The target is a lipocalin family protein from Niabella beijingensis.

Target sequence: MNIYNNTMMIKKSLLSLSLVFIFFGCKKEADVADLLIGKWNYSARSYLVGVDKREQKEATDCTKKSFMELAAGGTFHRESYGDEVPNTGCQLSISDLKSYQYDAASKRLILTGGKSKENYKVISISKSKLVLQKLDEDGTLPPGELEYTYIR

Starting minibinder sequence: MTLEEAIERLEYYFDNLFLMAMPDRILRLFFEIRRLHEAGDPESIRRAEELYRELKEAVREALQ

Structure prediction before any mutation:
């Protein structure tokens, strides 16, 4: 009697703990679309330059002014800064306004409103860091496996 | 202009004109040129130079 009752209480406690972890995990998964909202500052890019050799290039003082901003209503705004001609100073080179959608099932960020659709895989996201992988328009991963890192 | 200098110029365009907006054709050509340049054998270098001429045209068209 007592051994059986103690076993049932232990099993119930373990089940309750597992349920808490399940709920906690589901809440994190559902937050990706909300985490995407806001302004993200360009931090780095990386890509493959050989077999399993990846090169990362950090943003310079100039290119780190670049950002993208995702509004709750689906507006995407992007500004890219660079040195158009070496040694001419930092200038705004791209400013565009597009629409975005996030597909949670595929973890894809899709931009529309330009000449072609832009397609990205959300590799990772937190409150302060976002890593996007550039896909071509049809979702194929091109050679180089290009990734962009953003922070806030 | 050497092929290495041309690759550096294209990385400049990548960062300054096409950051997060790189057209798919240009992206694929850029990485193939880099792959061939890294391989370094004479046949790969000749092929990289052919693709570089194609890439120059693609960039020119994208800037119209």
């Amino acid at each position: 009697m007592n051994i059986y009752n103690n076993t049932m209480m232990i099993k119930k406690s373990l089940l309750s703990l597992s349920l808490v972890f399940i709920f906690f995990g589901c809440k994190k998964e559902a937050d990706v679309a909300d985490l995407l909202i806001g302004k993200w500052n360009y931090s780095a890019r990386s890509y493959l330059v050989g077999v399993d050799k990846r090169e990362q290039k950090e943003a310079t003082d100039c290119t780190k002014k670049s950002f993208m901003e995702l509004a709750a209503g689906g507006t995407f705004h992007r500004e890219s800064y660079g040195d158009e001609v070496p040694n001419t100073g930092c200038q705004l080179s791209i400013s565009d306004l597009k629409s975005y959608q996030y597909d949670a099932a595929s973890k894809r960020l899709i931009l529309t409103g330009g000449k072609s659709k832009e397609n990205y895989k959300v590799i990772s996201i937190s409150k302060s860091k976002l890593v996007l992988q550039k896909l071509d328009e049809d979702g194929t991963l091109p050679p180089g496996e290009l990734e962009y890192t953003y922070i806030r | 202009m050497t092929l290495e200098e041309a690759i550096e110029r294209l990385e400049y365009y990548f960062d300054n004109l096409f950051l997060m907006a790189m057209p798919d054709r240009i992206l694929r050509l850029f990485f193939e040129i880099r792959r061939l340049h890294e391989a370094g054998d004479p046949e790969s270098i000749r092929r990289a130079e052919e693709l570089y001429r194609e890439l120059k045209e693609a960039v020119r068209e994208a800037l119209q």

Every structure and outcome here is a computed prediction, and none comes from a laboratory measurement.

## Design 1: position 21

With alanine 21 to valine applied to the starting binder, binding is predicted to be enhanced. In the binder's loop, Ala21 only grazes target Arg78, whereas the branched valine packs against target Ile94. That hydrophobic contact plausibly outweighs the backbone hydrogen bonds that binder Met20 loses to target Arg78 and Tyr120. This design becomes the reference, on which further mutations are built and judged.

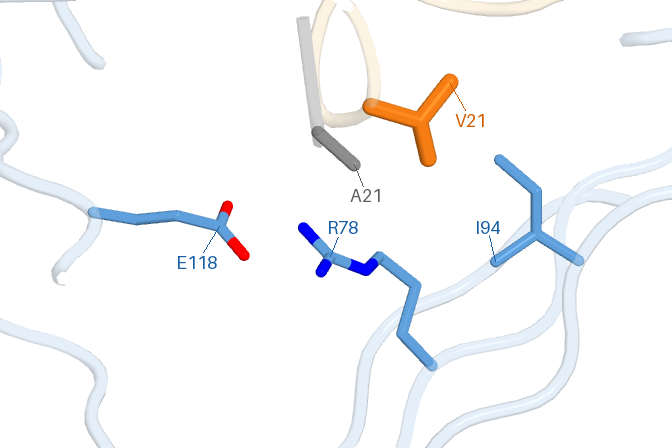
Alanine 21 to valine near target Arg78, Ile94 and Glu118, with the old side chain gray, the new one orange and target residues blue. In every panel, a dashed line is a polar contact in that particular model; the text goes by what most predictions agree on, which may be fewer bonds.

## Design 2: position 20

In the methionine 20 to tyrosine variant, the predicted interaction is weakened. The loop methionine brushes several target residues, including Tyr148 and Tyr150. Tyrosine packs against the first and hydrogen bonds to the second, while binder Glu38 loses its packing on target Lys53. The local gains do not explain the decline, and Met20 stays.

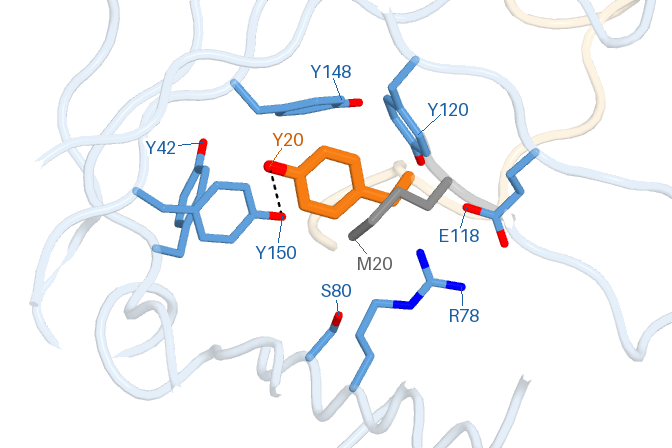
Methionine 20 to tyrosine among target Arg78, Tyr120, Tyr148 and Tyr150.

## Design 3: positions 21 and 31

Here is how valine 21 to aspartate with phenylalanine 31 to isoleucine fares: it is predicted to bind far worse. In the reference, Val21 meets target Ile94, and Phe31 in helix 2 lies against target Tyr47, Gly144 and Leu146. The variant cannot be placed reliably on the target. Either a charge beside Ile94 or the missing aromatic ring could be responsible.

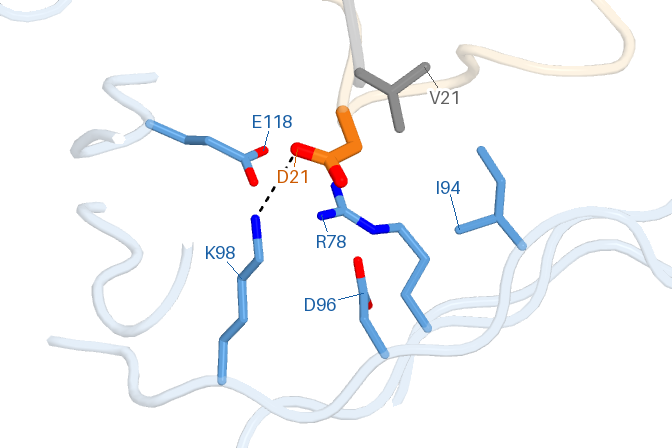
Valine 21 to aspartate near target Ile94, Asp96 and Lys98.

## Design 4: positions 16 and 35

When you put asparagine 16 to leucine and arginine 35 to phenylalanine into the binder, predicted affinity holds about level. Leu16 in helix 1 gives up a hydrogen bond to the backbone of target Asp83 and packs on target Gly82 and Glu84. Phe35 in helix 2 covers target Leu48, Val49 and Gly50, where arginine made only faint contact. Added packing may offset lost hydrogen bonding, and neither mutation is kept.

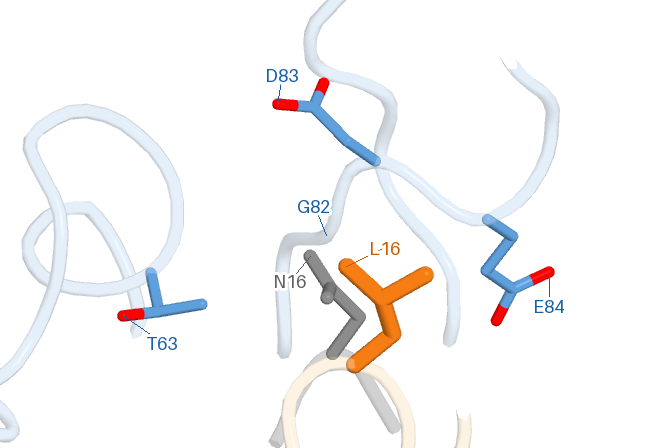
Asparagine 16 to leucine beside target Gly82, Asp83 and Glu84.

## Design 5: positions 28 and 31

The variant with arginine 28 to tyrosine and phenylalanine 31 to valine suffers a large loss of predicted affinity. Arg28 in helix 2 forms a salt bridge with target Asp136 and rests on target Pro142 and Pro143. Tyrosine lacks that charge, and valine has much less surface than Phe31 to offer target Tyr47 and Leu146. No dependable bound structure emerges, and the two effects cannot be separated.

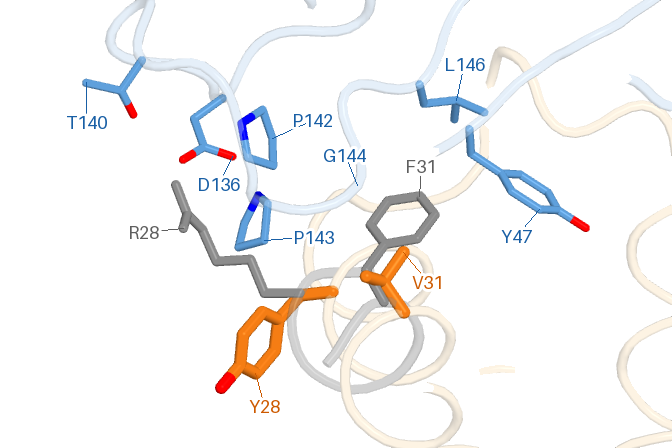
Arginine 28 to tyrosine and phenylalanine 31 to valine, with target Tyr47, Asp136, Pro142 and Leu146.

## Design 6: positions 21 and 24

For valine 21 to tyrosine with aspartate 24 to lysine, the affinity prediction is a decline from the reference. Asp24 in helix 2 sits near the like-charged target Asp136, but it also pairs with target Lys134 and hydrogen bonds to the backbone of target Glu137. Reversing its charge could cost both bonds, or tyrosine could crowd target Ile94. The modelled placement is too uncertain to tell.

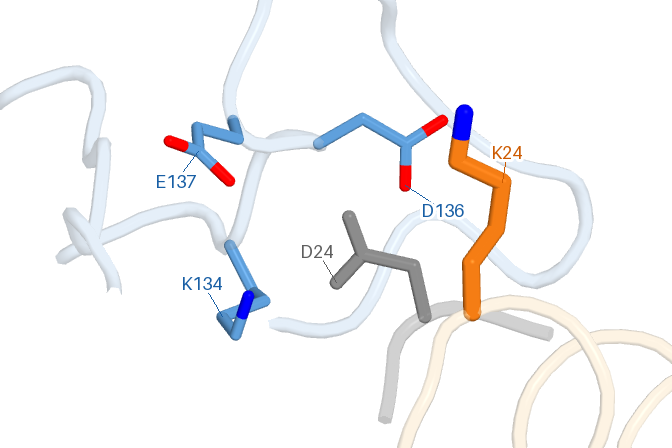
Aspartate 24 to lysine near target Lys134, Asp136 and Glu137.

## Design 7: position 20

With methionine 20 to aspartate applied, binding is expected to be reduced. In place of methionine's light contacts, aspartate makes a salt bridge with target Arg78, a hydrogen bond to target Ser80 and backbone hydrogen bonds to target Arg78 and Tyr120. Binder Phe30 loses its contact with target Tyr47. As with tyrosine here, extra bonds do not help, perhaps because polar groups are costly to strip of water and flexible methionine fits more easily.

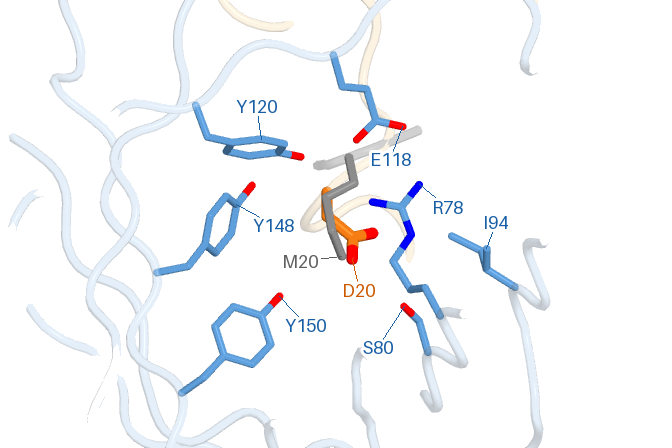
Methionine 20 to aspartate among target Arg78, Ser80, Tyr120 and Tyr148.

## Design 8: positions 17 and 31

In the variant with leucine 17 to alanine and phenylalanine 31 to leucine, the computed interaction is greatly weakened. Both mutations shrink hydrophobic side chains: loop residue Leu17 lies on target Glu84, and Phe31 spans target Tyr47, Gly144 and Leu146. No convincing complex is found. Suspicion of position 31 grows, although it has not been changed alone.

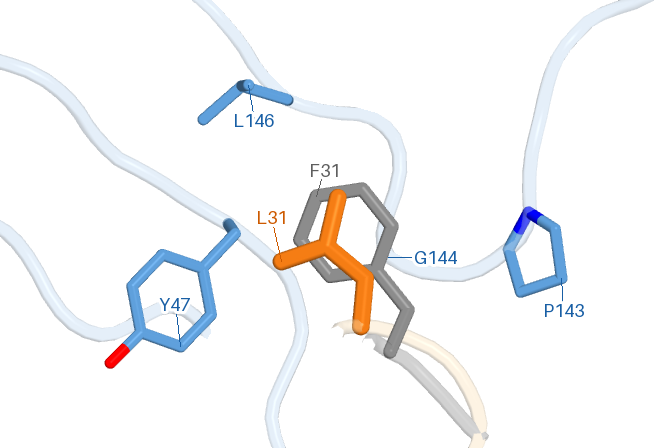
Phenylalanine 31 to leucine near target Tyr47, Pro143, Gly144 and Leu146.

## Design 9: positions 11 and 38

The verdict on glutamate 11 to aspartate with glutamate 38 to glutamine is that it is predicted to bind worse. Glu11 in helix 1 hydrogen bonds to target Tyr47, which the shorter aspartate hardly reaches. At position 38 in helix 2, neutral glutamine trades a salt bridge with target Lys53 for a hydrogen bond to the backbone of target Val49. Lost reach, lost charge or both may explain the decline.

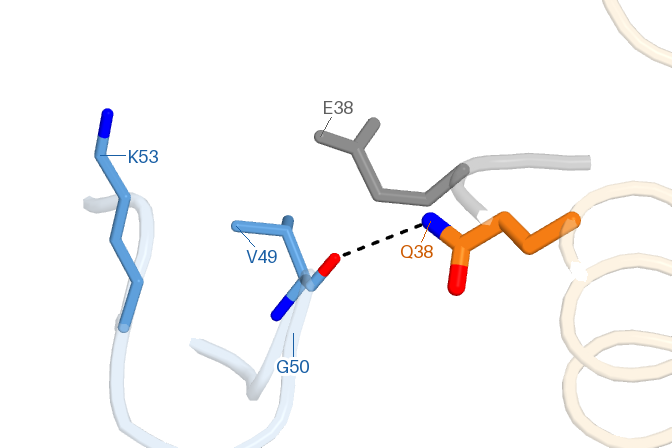
Glutamate 38 to glutamine beside target Val49, Gly50 and Lys53.

## Design 10: positions 17 and 38

When you put leucine 17 to glutamine and glutamate 38 to arginine into the binder, predicted affinity falls steeply. Glutamine makes the loop position against target Glu84 polar, and arginine puts a positive charge where Glu38 paired with target Lys53. Repulsion from that lysine is plausible, but without a trustworthy structure neither mutation can be singled out.

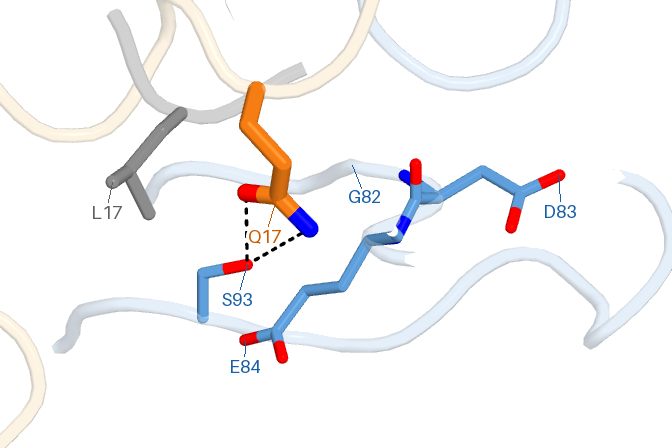
Leucine 17 to glutamine near target Gly82, Asp83, Glu84 and Ser93.

## Design 11: positions 14 and 63

The variant with phenylalanine 14 to leucine and leucine 63 to arginine makes a large gain in predicted affinity. Leu14 in helix 1 keeps phenylalanine's packing on target Tyr47 and Leu146, adds target Arg45, and hydrogen bonds through its backbone to target Tyr148. Binder Glu11 gains a salt bridge with target Arg45, and binder Asn16 bonds to target Ser80 and Ser93, although the pairing of binder Asp24 with target Lys134 is lost.

The smaller side chain may let helix 1 settle more closely. Position 63 in helix 3 has no lasting target contact before or after, but an indirect contribution cannot be excluded. Both mutations join Val21 in the new reference.

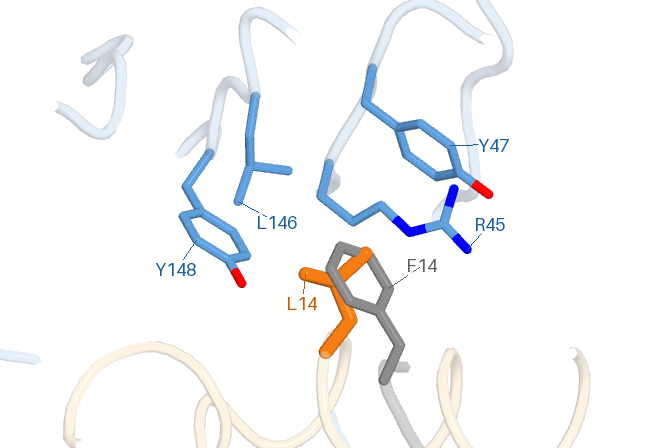
Phenylalanine 14 to leucine among target Arg45, Tyr47, Leu146 and Tyr148.

## Design 12: positions 14 and 28

For leucine 14 to phenylalanine with arginine 28 to methionine, the affinity prediction is a sharp decline from the reference. The bulkier ring returns where Leu14 fits against target Arg45, Tyr47 and Leu146, and methionine cannot replace the salt bridge from Arg28 to target Asp136. The binder's placement becomes unreliable. Earlier designs bind in the model with Phe14, so the reversal alone may not explain this.

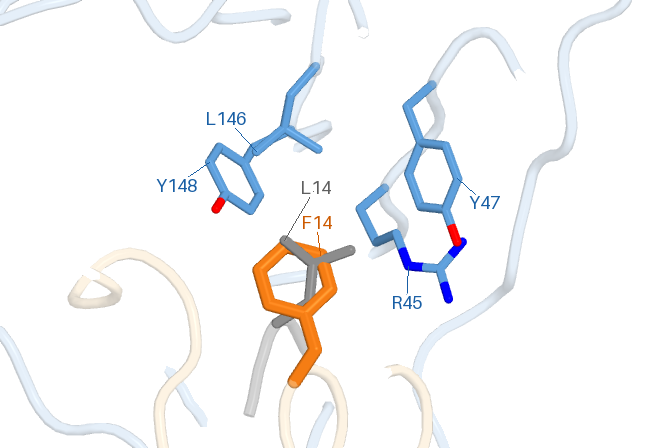
Leucine 14 to phenylalanine among target Arg45, Tyr47, Leu146 and Tyr148.

## Design 13: positions 31 and 38

With phenylalanine 31 to leucine and glutamate 38 to histidine applied, predicted binding is greatly reduced. Leu31 touches target Tyr47 and Pro143 but loses the ring's contacts with target Pro142, Gly144 and Leu146. His38 stays on target Val49 without the salt bridge to target Lys53. Binder Leu14 also loses its hold on target Leu146 and Tyr148, suggesting that the disturbance spreads from helix 2 to helix 1.

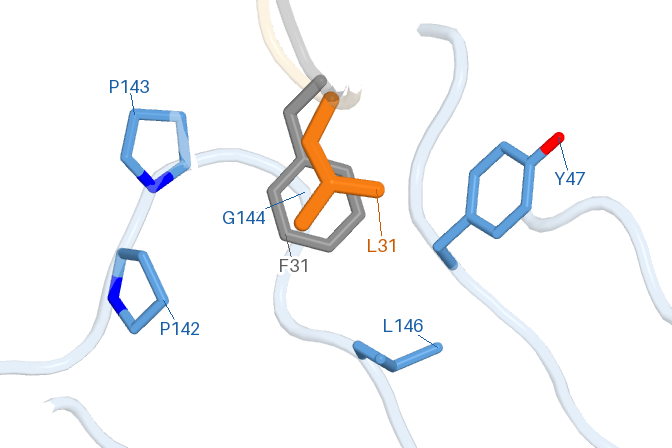
Phenylalanine 31 to leucine near target Tyr47, Pro142, Pro143, Gly144 and Leu146.

## Design 14: position 11

In the glutamate 11 to aspartate variant, the modelled interaction is much weaker. Aspartate keeps the hydrogen bond to target Tyr47 but loses the salt bridge to target Arg45, and binder Met20 slips off target Lys134 and Leu146. The charge is unchanged and the mutation stands alone, so glutamate's extra methylene group appears to supply necessary reach, consistent with design 9.

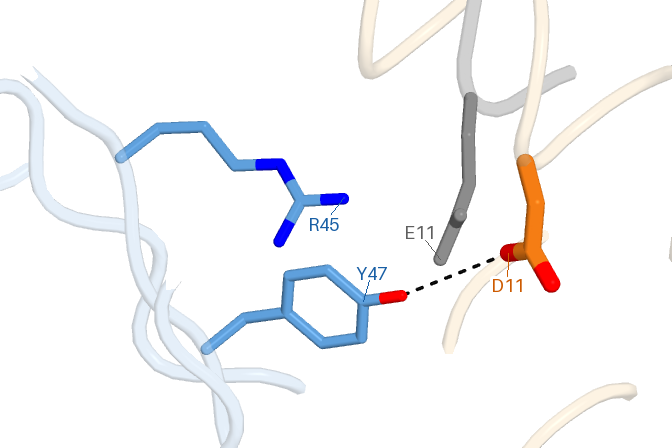
Glutamate 11 to aspartate beside target Arg45 and Tyr47.

## Design 15: position 28

Here is the outcome for arginine 28 to serine: it is predicted to bind far worse. Arginine pairs with target Asp136 and packs on target Pro142, whereas the short, neutral serine merely skims target Pro142 and Pro143. This single mutation isolates the value of Arg28. Since tyrosine and methionine also appear in poorer designs, its charge probably matters as well as its length.

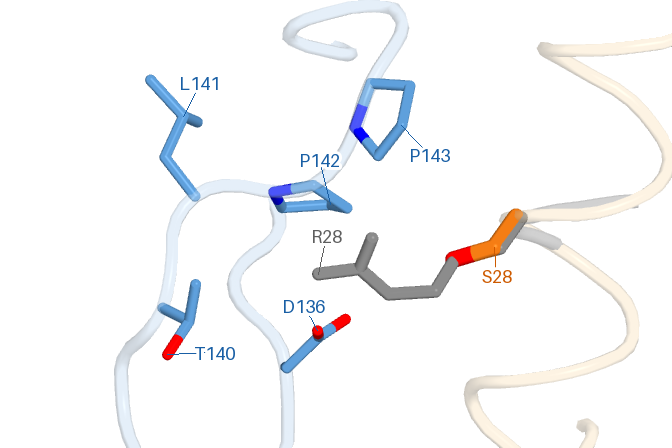
Arginine 28 to serine near target Asp136, Pro142 and Pro143.

## Design 16: positions 15 and 31

When you put aspartate 15 to glutamate and phenylalanine 31 to histidine into the binder, computed affinity drops sharply. Asp15 in helix 1 forms salt bridges with target Arg45 and Lys57, a geometry that a longer acid might upset. Histidine offers a smaller, more polar ring to the target patch around Tyr47 and Leu146. With no credible bound arrangement, both explanations remain tentative.

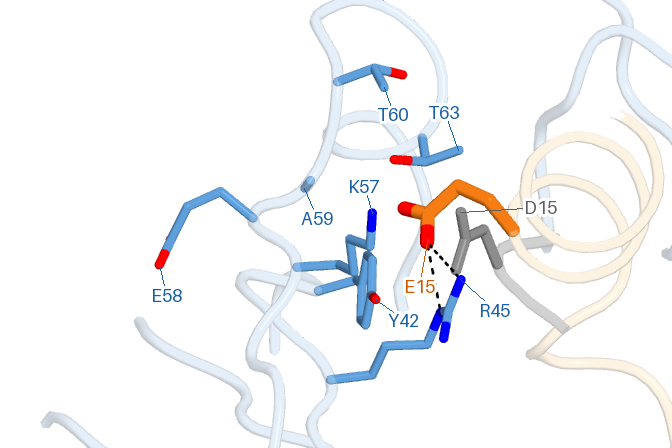
Aspartate 15 to glutamate near target Tyr42, Arg45, Lys57 and Thr63.

## Design 17: positions 17 and 38

The variant with leucine 17 to isoleucine and glutamate 38 to glycine loses a great deal of predicted affinity. Leu17 now packs on target Ser80 and Tyr148, but isoleucine lies against target Glu84 instead. Glycine gives up the contacts with target Val49 and Lys53 and tends to destabilize helices. Binder Glu11 and Leu14 both lose target Arg45, suggesting a shift in helix 1 that either mutation could cause.

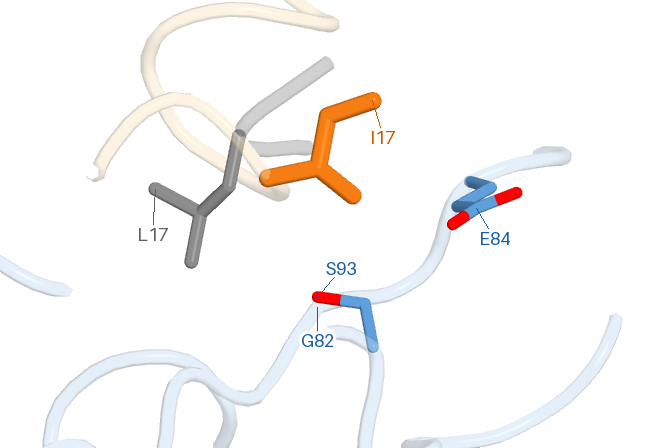
Leucine 17 to isoleucine near target Gly82, Glu84 and Ser93, with the old binder laid onto the new pose.

## Design 18: positions 27 and 38

For leucine 27 to phenylalanine with glutamate 38 to lysine, the affinity prediction is a large decline from the reference. Phe27 in helix 2 keeps leucine's contact with target Leu146 and adds target Lys134 and Pro142, while binder Met20 loses Lys134 and Leu146. Lys38 forfeits the salt bridge to target Lys53 and only brushes target Val49 and Glu55. The ring may displace Met20, or the charge reversal may dominate.

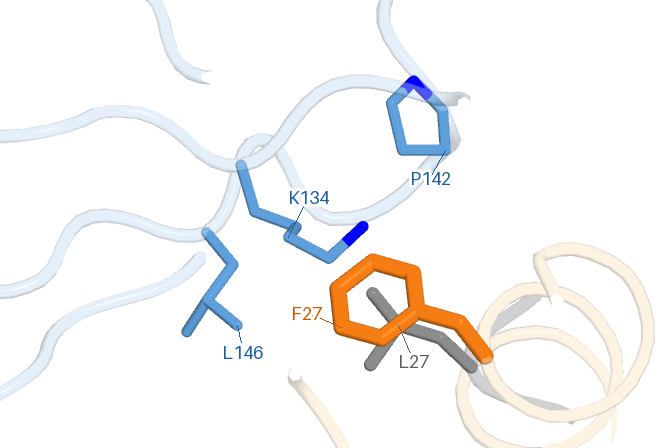
Leucine 27 to phenylalanine against target Lys134, Pro142 and Leu146.

## Design 19: positions 15 and 17

With aspartate 15 to asparagine and leucine 17 to histidine applied, binding is expected to be much reduced. Neutral asparagine loses the salt bridges to target Arg45 and Lys57, and histidine only grazes target Ser80 and Ile94 where leucine packed on Ser80 and Tyr148. The bonds from binder Glu11, Leu14 and Asn16 gained in design 11 are largely lost too. Both mutations plausibly contribute, and neither is kept.

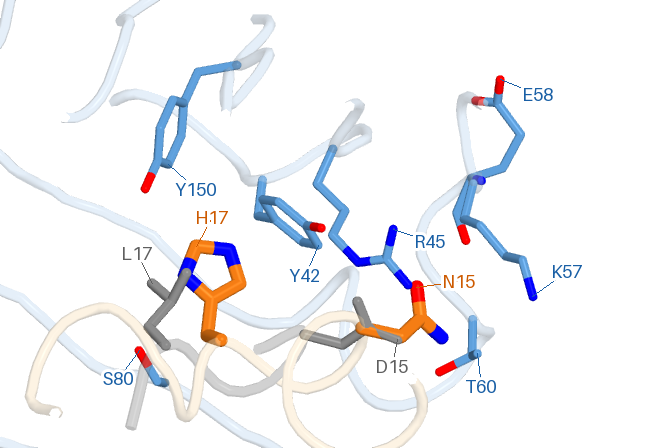
Aspartate 15 to asparagine and leucine 17 to histidine, with target Arg45, Lys57 and Ser80.

## What this target favors

The best binder is design 11, which carries phenylalanine 14 to leucine, alanine 21 to valine and leucine 63 to arginine. It has a confidently modelled interface and is predicted to bind far better than the starting binder.

Final sequence: MTLEEAIERLEYYLDNLFLMVMPDRILRLFFEIRRLHEAGDPESIRRAEELYRELKEAVREARQ

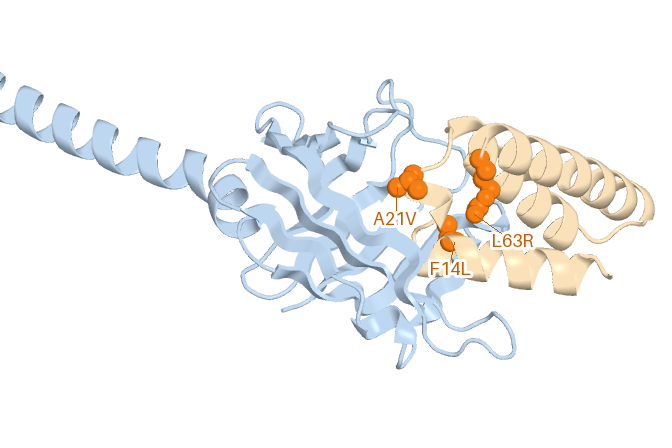
The final complex, with the target pale blue, the binder pale orange and side chains that differ from the start as orange spheres.

The predictions favor charged side chains with the right reach. Single mutations support binder Glu11, which meets target Arg45 and Tyr47, and binder Arg28, which meets target Asp136 and Pro142. Paired mutations suggest, less directly, keeping binder Asp15 for target Arg45 and Lys57, and binder Glu38 for target Lys53.

They also favor closely fitted hydrophobic groups. Binder Val21 suits target Ile94, and Met20 is preferred to tyrosine or aspartate. Binder Leu14 and Phe31 share the target patch around Tyr47 and Leu146, while binder Leu17 rests on target Ser80 and Tyr148. The evidence for these last three comes only from paired mutations, though every design lacking Phe31 fares far worse.

The predictions argue against shortening, neutralizing or reversing the salt-bridging residues, and against making the hydrophobic positions polar. Extra local contacts are not enough, as several designs add them and still lose predicted affinity.